Substitutions in a nanobody against an Ignavibacteriota T9SS C-terminal target domain-containing protein

The target is a T9SS C-terminal target domain-containing protein from Ignavibacteriota, possibly just one domain of it: MEFELLQNYPNPFNPTTTIKFTIPNVGDEYIRPLQTRLIVYDILGREVATLVNTKLQSGNHEVKFDGRNLSSGVYFYKLDVDNIYSASKKMMLIK

The starting nanobody, numbered sequentially rather than by an antibody scheme: EVQLVESGGGLVQPGGSLTLSCAASGFTFSNYDMAWYRQAPGKKRELVAGILIDGSAGYADSVKGRFTISRDNAKNSVYLQMNSLRAEDTAVYYCAAIADDFVFSGGVLAYWGQGTLVTVSS

A model of the two together, with the target as the first chain:
């Protein structure tokens, strides 16, 4: 499995969307969960939600994000795995 | 120099239609998500419709079913077809090109046009 952060779907969204990502194998004989953070930021770089902050096994994962209490606008979500892999993507909330 | 130039605004009766156009230059248009915002007097600017680089579109609940956003990458243009207009649609309408990576850009969200006035009145 390769590290990957997918574009949320639906996008634009109202008010819910699904974010999918892949936690890679680290090439170890023993596969262990990796510390994973998935955080949503507003346009000013302020954290507005933490979707994942735990150790996760390698493989495919998905989480739902509910923007009901946020203003319409552009947001970013950033995935960090084991402080080694990171990626971010843009999403548009239109309520 | 980045430019977004809106046109097509005007005075229209309730129930009428208008098409807004936004012509873009000075950047690679096909790489930007595009949006229409509006600002009524005394109100804050609000996102009305957005269209992504892949053509996926979304709409505010207040305009869904009445407005259609579209883009033409060959013409570097984005459009807003507005049907069944109501008095509450009266506003200055702004075209915006949405920044891809705010974390490294120092806070520049979007390029903006100067706006085009839409007045819906009897």
């Amino acid at each position: 499995m390769e590290f990957e952060l997918l574009q949320n779907y639906p996008n634009p969204f109202n008010p819910t969307t699904t974010i999918k990502f892949t936690i890679p194998n680290v090439g170890d004989e023993y596969i262990r969960p990796l510390q994973t953070r998935l955080i949503v930021y507003d346009i000013l770089g302020r954290e507005v939600a933490t979707l994942v902050n735990t150790k996760l096994q390698s493989g495919n994962h998905e989480v739902k994000f509910d923007g009901r209490n946020l203003s319409s606008g552009v947001y970013f979500y950033k995935l960090d795995v084991d402080n080694i892999y990171s990626a971010s993507k843009k999403m548009m909330l239109i309520k | 120099e980045v430019q977004l130039v809106e046109s097509g605004g005007g005075l229209v009766q309730p129930g009428g239609s208008l098409t807004l156009s936004c012509a873009a230059s000075g950047f690679t248009f096909s790489n930007y998500d595009m949006a229409w915002y509006r600002q009524a007097p005394g109100k804050k600017r609000e996102l009305v419709a957005g269209i992504l680089i892949d053509g996926s579109a979304g709409y505010a609940d207040s305009v869904k079913g009445r407005f259609t956003i579209s883009r033409d990458n060959a013409k570097n243009s984005v459009y807003l077809q507005m049907n069944s207009l109501r008095a509450e649609d009266t506003a200055v309408y702004y075209c915006a090109a949405i920044a891809d990576d705010f974390v490294f850009s120092g806070g520049v969200l979007a390029y903006w046009g100067q706006g085009t006035l839409v007045t819906v009145s009897s």

All structures here, and all verdicts on whether binding rises, falls or holds, are computed rather than measured.

In round 1, relative to the starting design, L109->V makes the predicted interaction much weaker. L109, in the binder's CDR3, rests against target I43, and with valine the nanobody cannot be placed reliably. Valine is one carbon shorter and may fail to reach that hydrophobic partner. The starting design remains the parent sequence, meaning the best design so far.

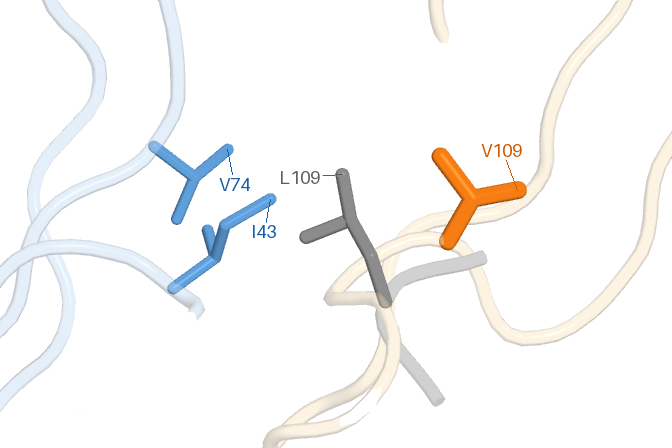
L109->V near target I43 and V74, with the old side chain in gray, the new one in orange and target residues in blue. Dashes in these pictures mark polar contacts in a single prediction; the text follows the consensus of the predictions, so the two can differ.

Round 2 puts L52->T/Y59->W in the binder's CDR2, which weakens predicted binding. L52 lies against target N11 and P12, while Y59 only grazes target I94. The variant has no dependable docking, and either the smaller, polar threonine or the bulky tryptophan could be responsible.

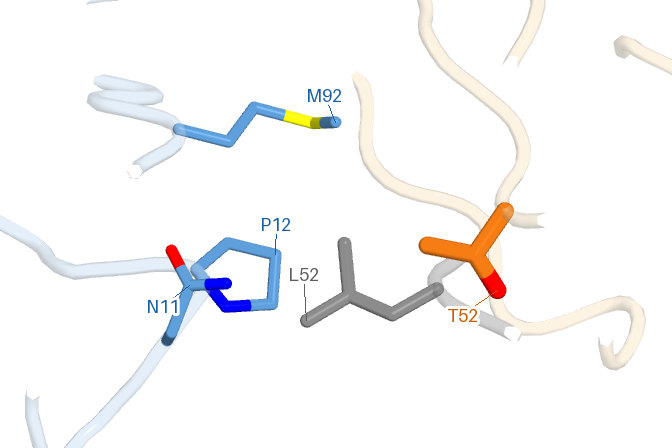
L52->T with target N11, P12 and M92.

Against the parent sequence, the L109->P variant of round 3 loses heavily on predicted affinity. Again a leucine contact with target I43 gives way to an uncertain binding mode. Proline lacks leucine's reach and also restricts the backbone, which may distort CDR3.

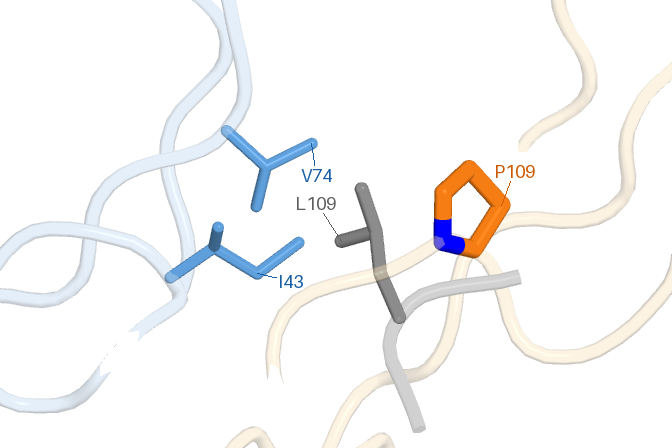
L109->P with target I43 and V74.

Round 4 compares L109->I with the parent sequence, and the prediction comes out worse. Isoleucine makes no lasting target contact, and neighboring binder V108 settles against target I43 and V74. Since isoleucine matches leucine in size and is similarly hydrophobic, the three replacements together suggest that leucine's shape matters in this version of the loop.

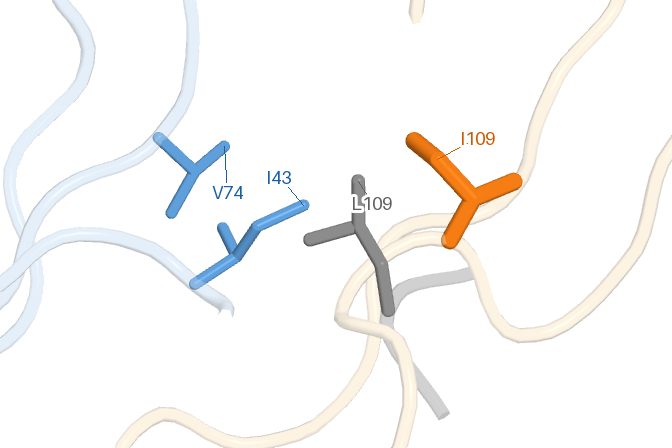
L109->I with target I43 and V74.

When A57->L is modeled in round 5, the stability of the complex is essentially unaffected. This CDR2 alanine only brushes target P12, and leucine finds no consistent partner, so its extra hydrophobic surface seems to go unused. Binder L47 gains a backbone hydrogen bond with target S72, but the parent sequence stays.

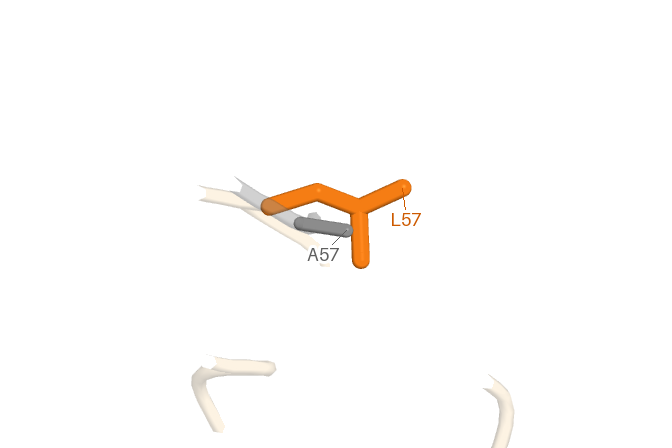
A57->L, with the old binder laid onto the new pose and no target residue close enough to draw.

In round 6, L52->Y makes the predicted interaction weaker than that of the parent sequence. Leucine's fit against target N11 and P12 is replaced by a complex too uncertain to interpret. A rigid aromatic ring may be hard to accommodate beside that target loop.

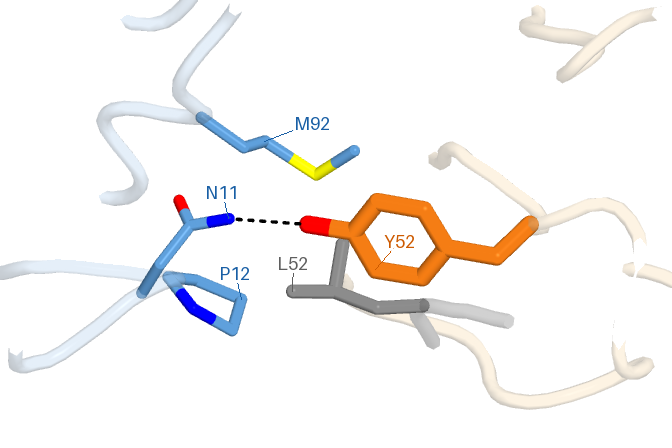
L52->Y with target N11, P12 and M92.

Round 7 introduces F102->W in CDR3, which probably weakens predicted binding. Phenylalanine sits among target Y41, I43 and F76, whereas tryptophan lies against target K78 and S88. The larger ring appears to trade a hydrophobic patch for more polar surroundings, and it is not kept.

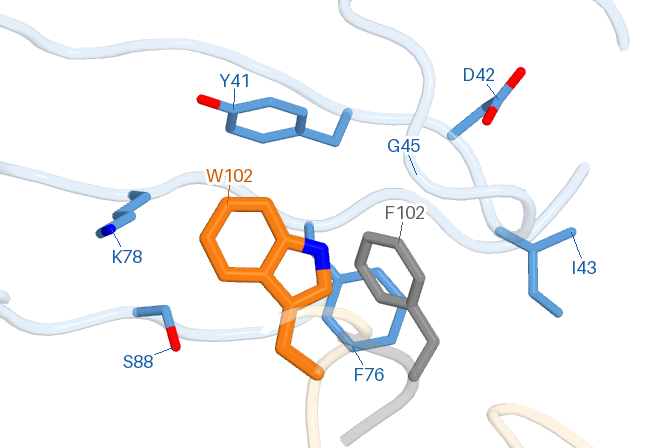
F102->W with target residues including Y41, I43, F76, K78 and S88.

Against the parent sequence, the N31->D/V103->P variant of round 8 wins on predicted affinity. Position 31 in CDR1 has no regular target contact before or after. In CDR3, V103 has none either, but proline meets target I43, G45 and F76, and binder F104 also reaches G45. The added packing is a plausible cause, though neither substitution is tested alone. Both enter the parent sequence.

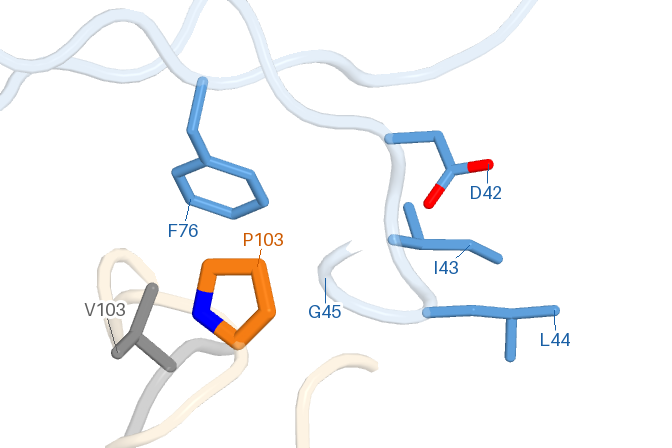
V103->P with target D42, I43, L44, G45 and F76.

Round 9 tests L52->Y against this new parent sequence, and the prediction is far worse. Tyrosine leaves target N11 and P12 for M92, and the nanobody shifts. Binder Y37 picks up target I43 and V74, but binder D100 loses a salt bridge to target K90, and P103 comes off target G45 and F76. Tyrosine has now fared poorly in two backgrounds, supporting the idea that the ring does not fit.

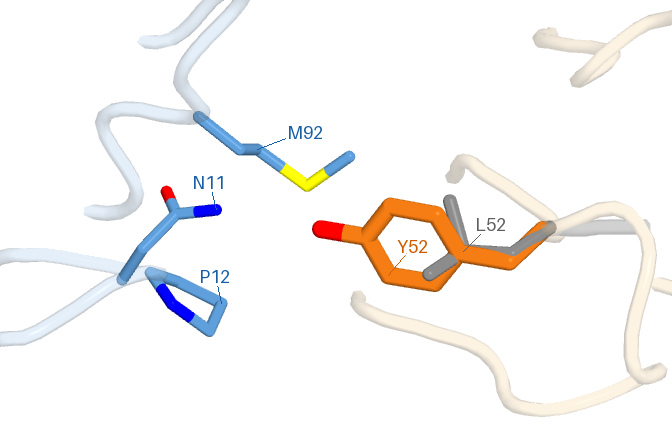
L52->Y with target N11, P12 and M92, the old binder laid onto the new pose.

When G58->Y is modeled in round 10, the complex is destabilized. This CDR2 glycine just skims target P12 and I94, while tyrosine presses on target M92 and I94. The binder moves, and despite new contacts with target I43 and S88, its L47 loses target I94 and its L52 loses target N11 and P12. The ring seems to gain its packing by displacing existing contacts.

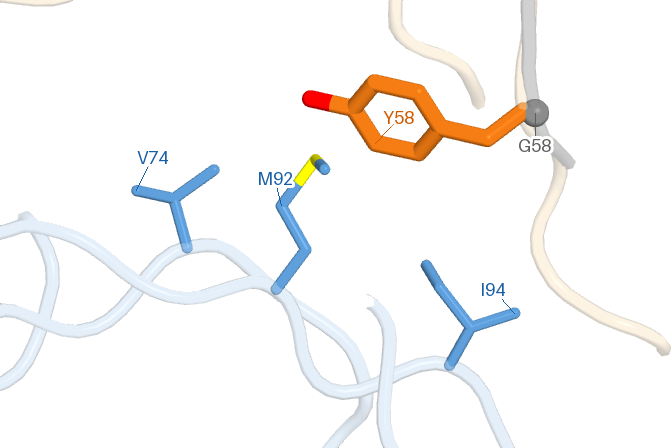
G58->Y with target V74, M92 and I94, the old binder laid onto the new pose.

In round 11, relative to the parent sequence, G58->F makes the predicted interaction weaker. Phenylalanine also lands on target M92 and I94, moves the binder and costs L47 and L52 the same contacts. That points to the ring's bulk, rather than tyrosine's hydroxyl, as the problem. G58 stays.

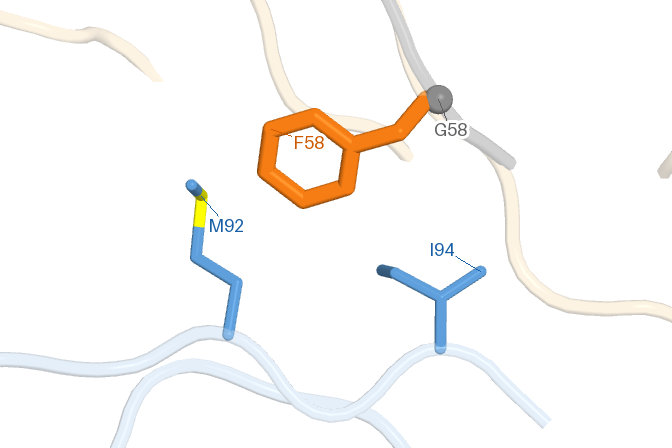
G58->F with target M92 and I94, the old binder laid onto the new pose.

Round 12 places A110->I in the binder's CDR3, which strengthens predicted binding. Alanine has no persistent target contact, whereas isoleucine reaches target I43. The longer aliphatic side chain likely buries more hydrophobic surface there. As a single change it can take the credit, and it joins the parent sequence.

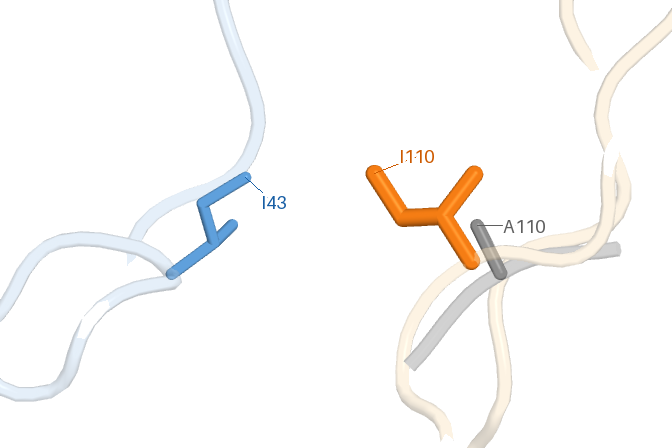
A110->I with target I43.

Against the updated parent sequence, the D100->S variant of round 13 ties on predicted affinity. The CDR3 aspartate forms a salt bridge with target K90, and serine only lightly touches target F76 and K90. Losing the bridge costs little, perhaps because binder D33 can also pair with that lysine. D100 is retained.

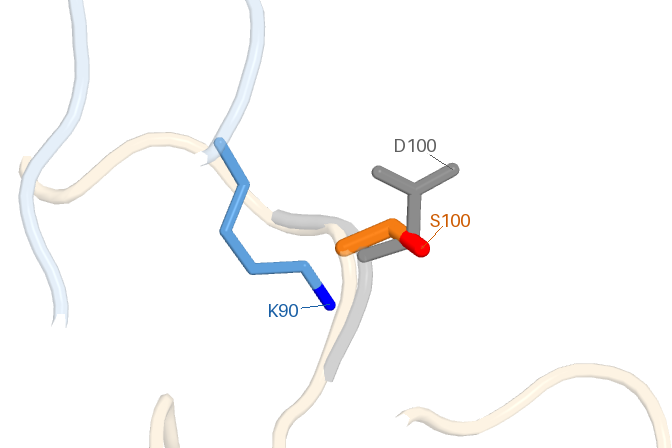
D100->S with target K90.

Round 14 compares F102->Y/P103->D with the parent sequence, and the predictions are about equivalent. Of F102's target partners, Y41, F76, K78 and S88, tyrosine keeps only S88, and aspartate gives up proline's contacts with target G45 and F76. Binder F104 and L109 also lose contacts, but V108 moves onto target I43 and F76, which may compensate. Neither substitution is kept.

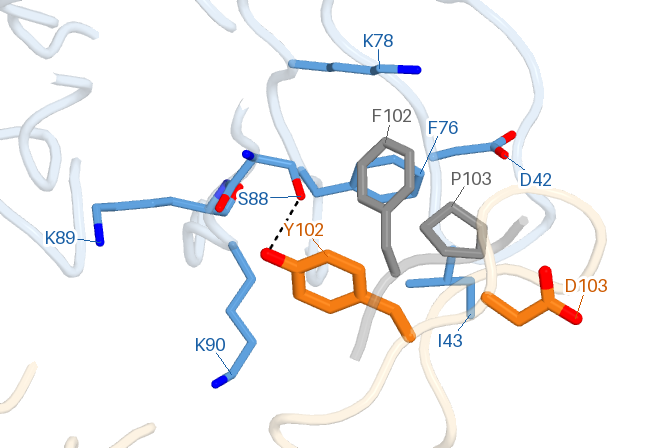
F102->Y/P103->D with target residues including I43, F76, K78 and S88.

When P103->E is modeled in round 15, the complex is stabilized. Glutamate lets go of target G45 and F76 and finds no steady partner. Binder V108 gains target F76, while F104 loses target Y41 and L109 loses target I43 and F76. These contacts do not explain the gain, but proline's packing is evidently dispensable in this background. E103 goes into the parent sequence.

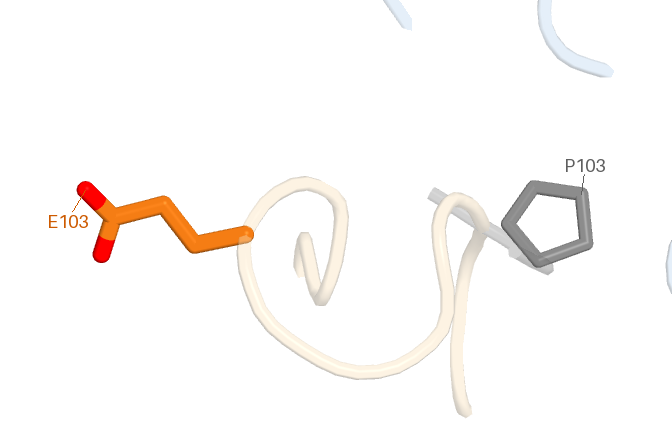
P103->E, with the old binder laid onto the new pose and no target residue near enough to draw.

In round 16, L52->M makes the predicted interaction neither stronger nor weaker. Both side chains contact target N11, P12 and M92. Methionine is flexible, nonpolar and close to leucine in size, which may be why it is tolerated where tyrosine is not. The parent sequence keeps L52.

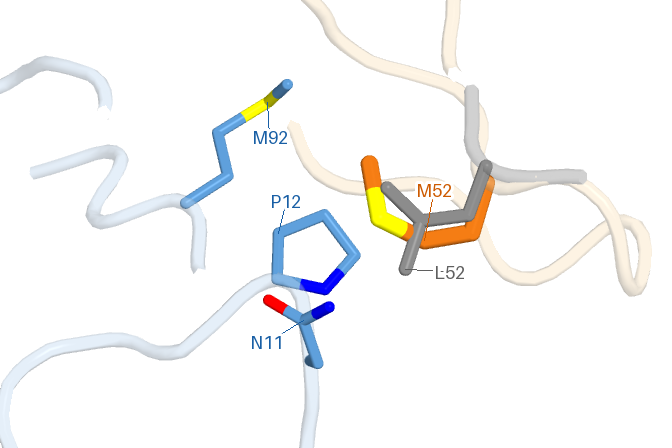
L52->M with target N11, P12 and M92.

Round 17 puts A57->I/V108->R in the binder, which weakens predicted binding. Position 57 still only brushes target P12. Arginine loses valine's contacts with target F76 and K90, and binder F102 slips off target S88 and K89, although binder I98 and A99 gain backbone hydrogen bonds to K90. Replacing a hydrophobic contact with a positive charge near a lysine is the likelier cause, but arginine is not tested alone. Both substitutions are dropped.

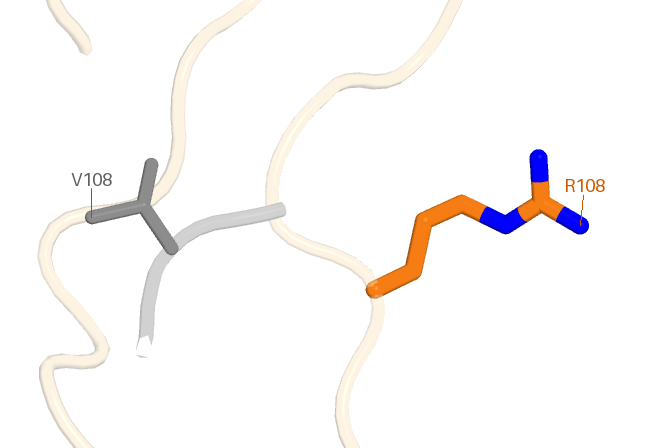
V108->R, with the old binder laid onto the new pose and no target residue close enough to draw.

The best design overall is the one from round 15, which differs from the start by N31->D/V103->E/A110->I and is predicted to bind far better, with a confidently modeled interface: EVQLVESGGGLVQPGGSLTLSCAASGFTFSDYDMAWYRQAPGKKRELVAGILIDGSAGYADSVKGRFTISRDNAKNSVYLQMNSLRAEDTAVYYCAAIADDFEFSGGVLIYWGQGTLVTVSS

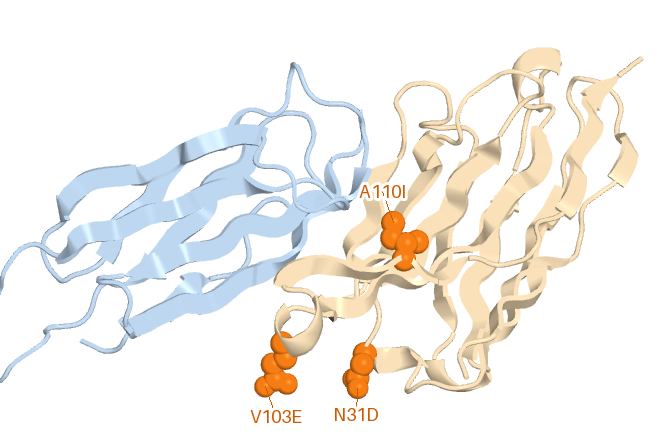
The whole final complex, with the target in pale blue, the binder in pale orange and the side chains of N31->D/V103->E/A110->I as orange spheres.

For this target, the predictions favor broad hydrophobic coverage with acidic partners for target K90. In the binder's CDR3, I110 covers target I43, I98 lies on target V74 and K90, and F102 and V108 share target F76 and K90. Framework L47 covers target S72, G73, M92 and I94, while framework D61 hydrogen bonds to target N14 and K95. Binder position 52 does best with leucine or methionine against target N11, P12 and M92. Binder D33 and D100 both pair with K90, though serine serves about as well at 100, and glutamate is favored at 103 without a clear contact to explain it.

The predictions argue against tyrosine at binder position 52, aromatic rings at 58, probably tryptophan at 102 and possibly arginine at 108. They also disfavor replacing L109 with valine, isoleucine or proline, at least in the starting loop, where it contacts target I43. Added bulk helps where it reaches a hydrophobic partner, as at 110, and hurts where it appears to push the nanobody off contacts it already has.